Client: The target is a LexA family protein from Hoeflea, possibly just one domain of it: METIGKRLATARENAGYRSAREAAETLQWTYSTYASHENGARIPKIHTVRKYARAFGVNASWLMTGEPKDAKEAVPFEPRDRIGAVPVTGEVQAGHWVEEESFSFHDNSYVPMSPDPQYPPDAQMAFLVRGNSMNRVVQDGDYVIAVRTGHSRDAVENDIVVVRRRIGELAETSLKRLRFVDGAWQLFPDSTDPKFQKPVYLGSIENGDSVEIIARVIGSYRPLE

The starting design is a 63-residue minibinder: MRETVAFIRRENGRWVVRVGRRRAGEEDPNRLPPLAVRSFDTREEAERWLRENYSDAEIVEVL

Computed backbone of the complex, before any changes:
């Protein structure tokens, strides 16, 4: 009879932590809480199971249930519940400049879609679309699903990318279509709105600007309610 | 040979770093698959940022 607690101990040991205390201290978890989950005194909630699975490099479904039997085998969907949700890490809005944005927009949002099994689940994130700068592809209120740069293939022409721009202390996070025009890469809106037609030209950057491609869009989700 | 490459150039009175992916037969930084472009006041700042954020990049050119 194998419990979540026994699978946790196995995963912890395989991740290189000799004890529950070492793991909790290294990972900055509350020791008594983690220990109660490992010894079976308490059953961790699904968000906590996902945290442990990520930290120990194992499949959350295996940790929760023992299936699939290979702790590291990818599982495209969990059968019933909040299955493989992709976290919402922020918003994308062309022309919206704020003091340094963060990817910590997570505490109340995820998209109810399983991560794409082709890419690492912890590299997949969602962005809430604001405005109409990409309205030939996605609408205000849609979500895009993206893979962090470096965790999928390189972006190529016609890909939609998440772009972080910085000017001084201000940052903008937006969606752009990547194009190769006149011997240089450019980042275009994809919109019917006349206000959103001008590209960001990567071949010549203005003083103080920063442009970074932080993720590649792989899909979208449109909530209808 | 590293797959991420960086070019550091003086442009319009600033130091500009272009980070991209190595592509066989391509030496123009504007034609490589892009990752980032950023400008700095000094070369030291540009090199420090690159070391901290793209430590796996090979610096191919400093002009």

How does it sit?

Consultant: Its third strand pairs with a target strand, making backbone hydrogen bonds from binder L35, V37 and S39 to target I213, V211 and D209. The preceding loop lies against the target's F180, W185 and L202. Binder R21 forms a salt bridge with target D154, and binder Y54 hydrogen-bonds to target E212. Throughout, numbers above 63 belong to the target and the rest to the binder. Nothing here is measured in a lab: the structures are predicted, and each effect is judged from a model's assessment of the interface.

Client: What does a variant with R31A and A36E do?

Consultant: Predicted affinity stays about level, so the starting design stands. Shortening loop residue 31 removes its packing on F180 and its backbone bond to W185, but N30 takes up both, perhaps compensating. On the strand, E36 still packs on E212, now with like charges close together. Y54 loses its bond to E212, and R2 gains a salt bridge with D154.

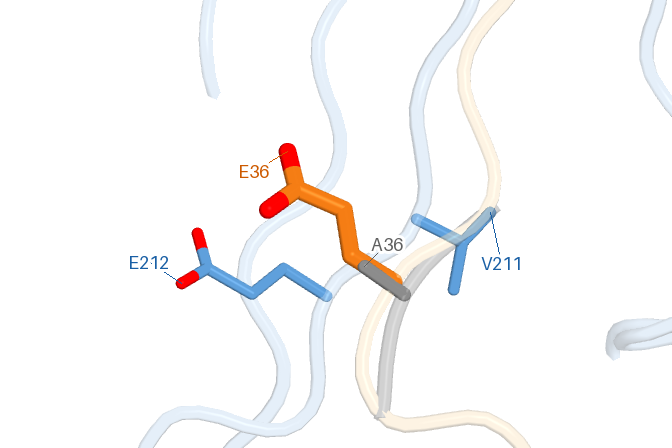
A36E beside target V211 and E212, with the old side chain gray, the new one orange and target residues blue. In every panel, a dashed line is a polar contact in that particular model; the text follows the consensus of the predictions, so the two can differ.

Client: And P34L, in the loop?

Consultant: Predicted affinity falls. Proline packs on both W185 and L202, whereas leucine keeps only L202. The rigid ring probably shapes the loop to fit against the tryptophan.

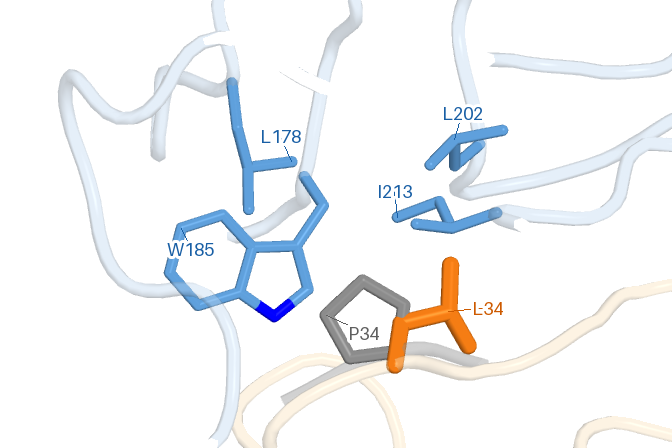
P34L with target L178, W185, L202 and I213.

Client: What about N30S with Y54R?

Consultant: That pair brings a large decrease in predicted affinity. N30 only brushes the region around W185, and serine makes no lasting contact. Arginine at loop position 54 gives up tyrosine's bond to E212 without forming a salt bridge. R31 also leaves F180, and new contacts, including R23 with D154, do not make up the difference. Neither substitution can be blamed alone.

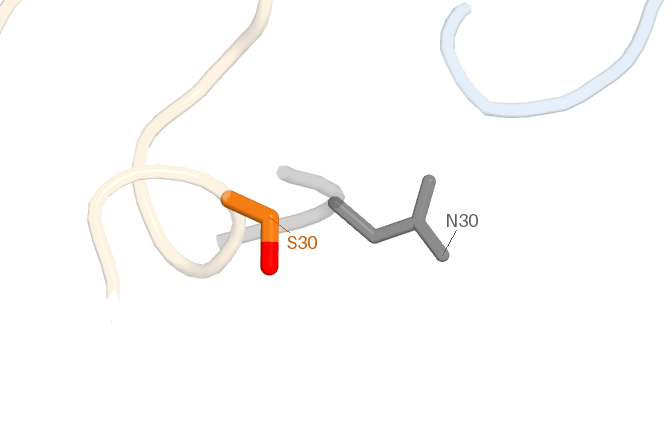
N30S, with the old binder laid onto the new pose and no target residue near enough to draw.

Client: Suppose we make R14K and E26D?

Consultant: Predicted affinity drops sharply, although both preserve charge. On the second strand, R14 packs on N207, and the shorter lysine does not. Loop position 26 has no steady target contact either way. The R31 contact with F180 and the Y54 bond also disappear, so the effect may be partly indirect.

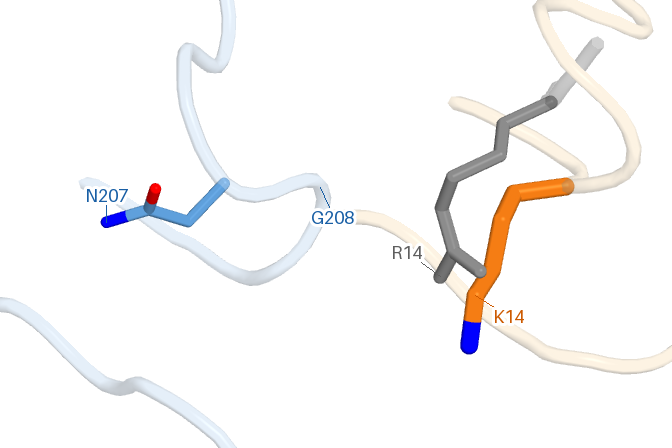
R14K near target N207 and G208.

Client: How does R31F fare?

Consultant: There is a steep fall in predicted affinity. Phenylalanine still packs on F180, but the backbone bond to W185 goes. The alanine variant loses that bond too, yet there N30 replaces it. The ring may hinder such a rearrangement.

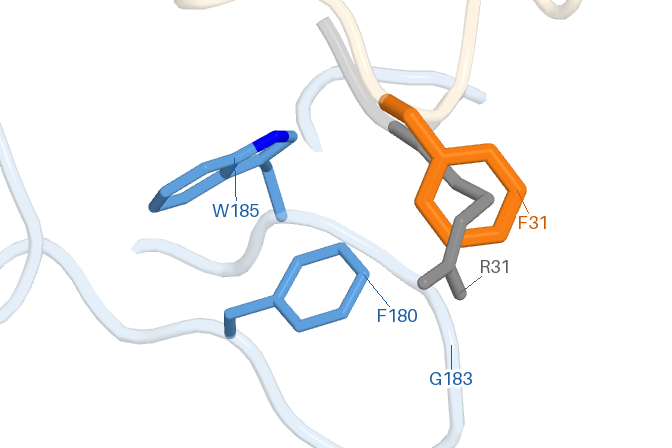
R31F with target F180, G183 and W185.

Client: What happens with R38M, on the pairing strand?

Consultant: Predicted affinity rises, making this the best design so far. Arginine packs on S210 but lies near the target's positively charged R166. Methionine keeps the packing without the charge, so relief of repulsion is a likely reason. The gain comes despite S39 losing a hydrogen bond to the G208 backbone.

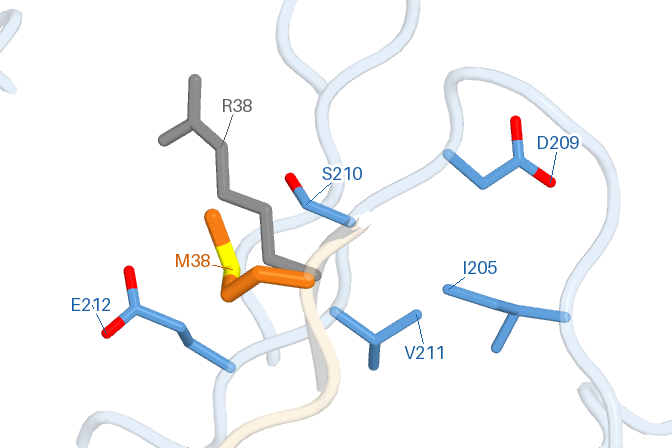
R38M with target I205 and D209 through E212, the old binder laid onto the new pose.

Client: On that design, what about S39K and N53W?

Consultant: Predicted affinity decreases greatly, and the model can no longer place the binder with confidence. Beforehand, S39 only grazes the target loop from I205 to D209, and N53, in the helix, has no steady contact. Without a reliable structure, I cannot say which larger side chain is responsible.

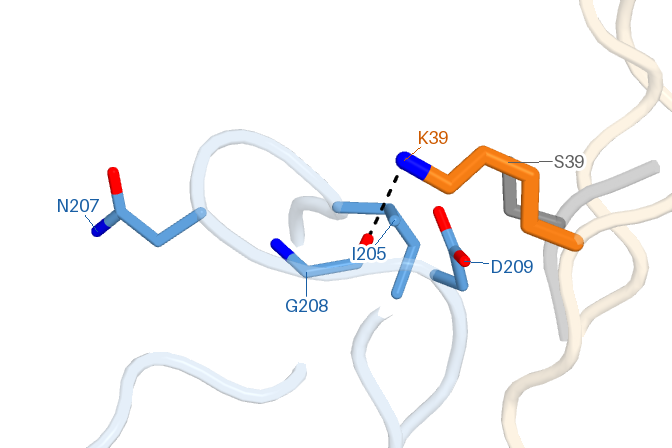
S39K with target I205, N207, G208 and D209.

Client: And L32R?

Consultant: Predicted affinity falls a long way. Leucine's backbone bonds to W185, whereas arginine forms a salt bridge with D154 instead. R31 leaves F180, and R18 loses contacts with L202 and G203. N30 picks up F180 and W185, but the new arrangement seems to suit the loop less well.

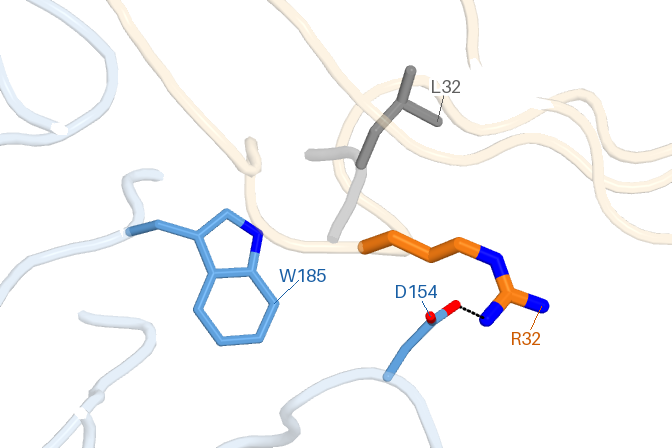
L32R with target D154 and W185.

Client: What does W49R do in the helix?

Consultant: It increases predicted affinity and joins R38M in the best design so far. Tryptophan only skims E212, and arginine has no steady target contact. Elsewhere, P34 gains packing on L178 and L35 on T149, while R18 stops packing on G203. The binder may settle differently, but the local contacts do not explain the gain.

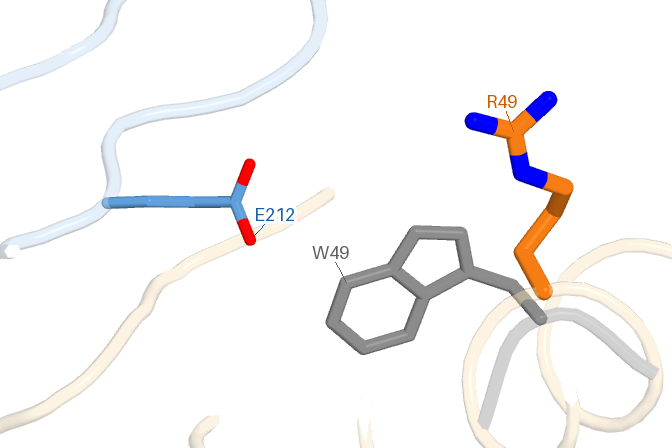
W49R near target E212.

Client: How about M38D with Y54F?

Consultant: The decrease in predicted affinity is large, and no dependable binding arrangement emerges. Aspartate replaces the methionine that packs on S210, bringing negative charge to a strand bearing D209 and E212. Phenylalanine lacks the hydroxyl that Y54 offers E212. Either could contribute.

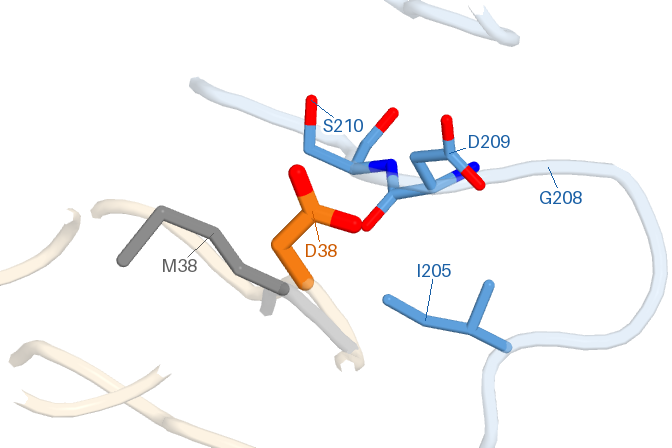
M38D with target I205, G208, D209 and S210, the variant laid onto the earlier design's pose.

Client: And L35K, at the start of the pairing strand?

Consultant: Predicted affinity decreases. The backbone bond to I213 survives, but packing on T149 gives way to packing and a salt bridge with D154. R23 loses its own bridge to D154, so lysine may merely displace an existing partner while giving up a nonpolar contact.

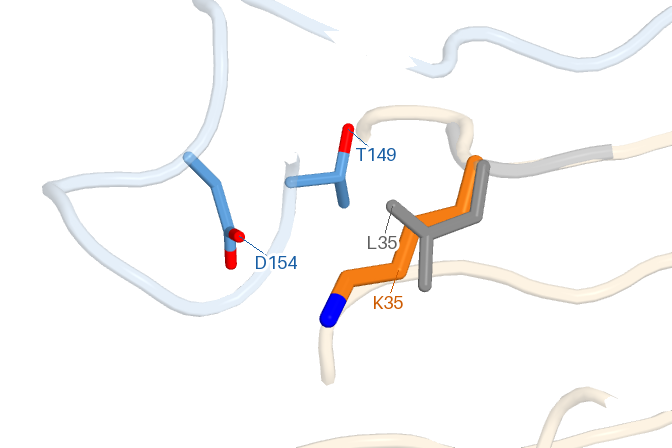
L35K with target T149 and D154.

Client: What about L32Y?

Consultant: Down goes predicted affinity, by a wide margin. Tyrosine hardly contacts W185 and loses the backbone bond to it. R31 leaves F180, and contacts from R21 and R23 to D154 are lost. As with arginine here, N30 steps in, suggesting a shifted loop.

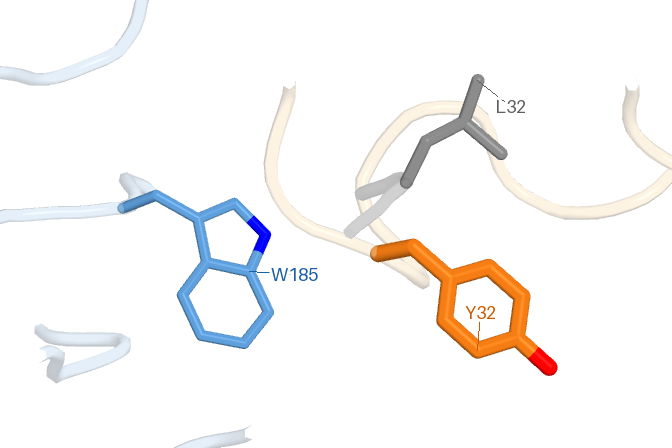
L32Y beside target W185.

Client: What does L35V give?

Consultant: Essentially unchanged predicted affinity, so leucine stays. Valine keeps both the packing on T149 and the backbone bond to I213. A smaller nonpolar side chain apparently does the same job.

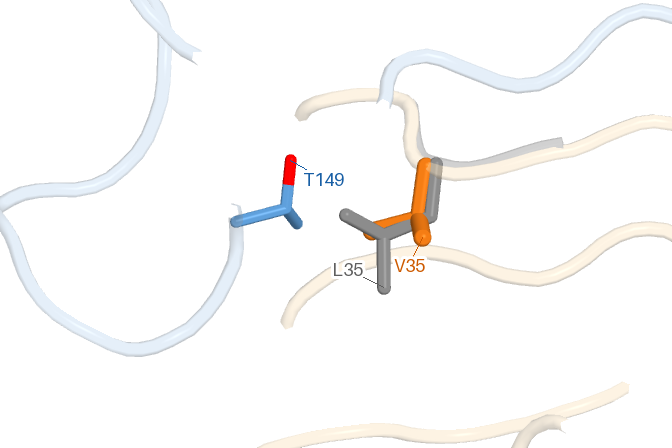
L35V beside target T149.

Client: And L32W together with S39Q?

Consultant: Predicted affinity increases, and both are carried into the best design so far. Unlike arginine and tyrosine, W32 preserves the backbone bond to W185. Q39 keeps the strand pairing with D209, and its longer polar side chain adds packing on I205 and a bond to the G208 backbone. N30 also bonds to W185, V37 reaches S204, and R9 replaces R18 in bonding to G203, though L35 leaves T149 and R23 leaves D154. Glutamine's contacts are a plausible cause, but neither substitution is tested alone.

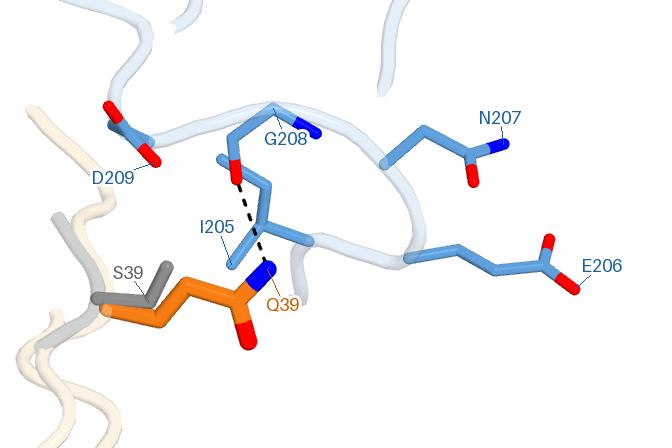
S39Q with target I205 through D209, the old binder laid onto the new pose.

Client: From there, what about M38K and N53L?

Consultant: Predicted affinity holds roughly steady, and neither is kept. Lysine still packs on S210 and adds a salt bridge with E212, while Y54 loses its bond there, perhaps an even trade. L53 loses asparagine's faint contact with E212. Unlike the original arginine, lysine shows no close approach to R166, so placement of the charge may be what matters.

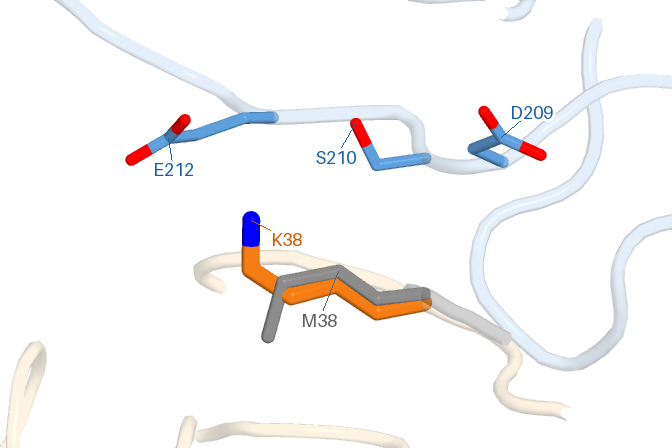
M38K with target D209, S210 and E212.

Client: And V37E, in the middle of the strand?

Consultant: Predicted affinity falls. Valine packs among L202, S204, I205 and V211. Glutamate keeps the strand pairing and L202, touches G203 and bonds to the S204 backbone, but stops packing on I205 and V211. A charge probably fits this largely nonpolar patch poorly.

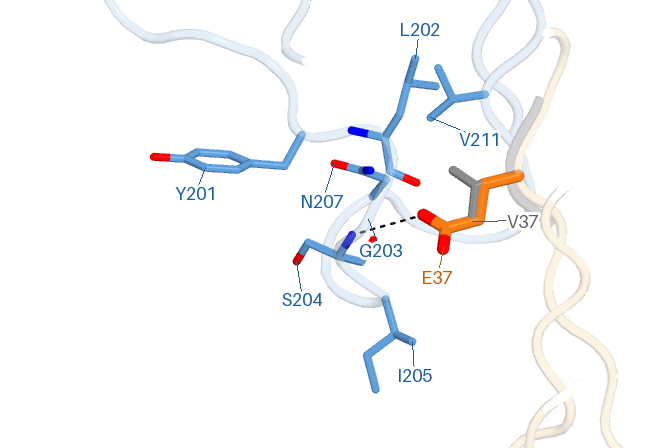
V37E with target Y201 through I205, N207 and V211.

Client: Which design is best overall?

Consultant: The one carrying L32W, R38M, S39Q and W49R. Its predicted affinity is far above the start's, and its interface is modelled with confidence: MRETVAFIRRENGRWVVRVGRRRAGEEDPNRWPPLAVMQFDTREEAERRLRENYSDAEIVEVL

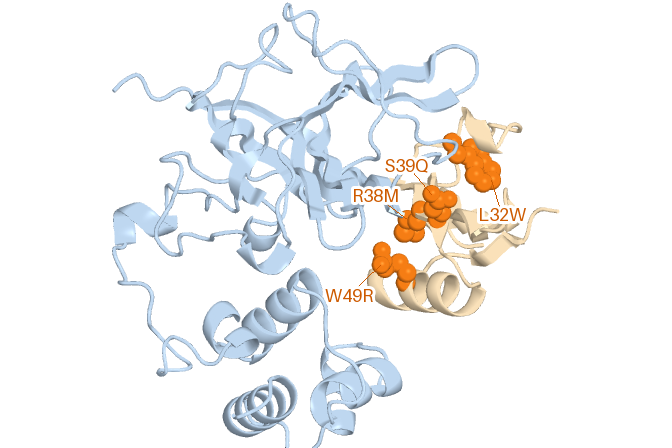
The final complex, with the target pale blue, the binder pale orange and side chains that differ from the start as orange spheres.

Client: So what does this target want from a binder?

Consultant: The predictions favor a strand whose positions 35, 37 and 39 pair with target I213, V211 and D209. They prefer leucine or valine at 35, valine at 37 against L202 and I205, and methionine at 38 on S210. Glutamine at 39 and tryptophan at 32 are favored as a pair. The loop does best with proline at 34 and the backbone of 32 bonded to W185. Arginine at 49 helps, seemingly indirectly, and R21 remains paired with D154.

They disfavor lysine at 35, glutamate at 37, arginine at 38 near R166, leucine at 34, phenylalanine at 31, and arginine or tyrosine at 32. Keeping R14 and Y54 is prudent, though the evidence comes only from paired substitutions. An added salt bridge is no guarantee of higher predicted affinity, especially when it costs packing or a backbone bond.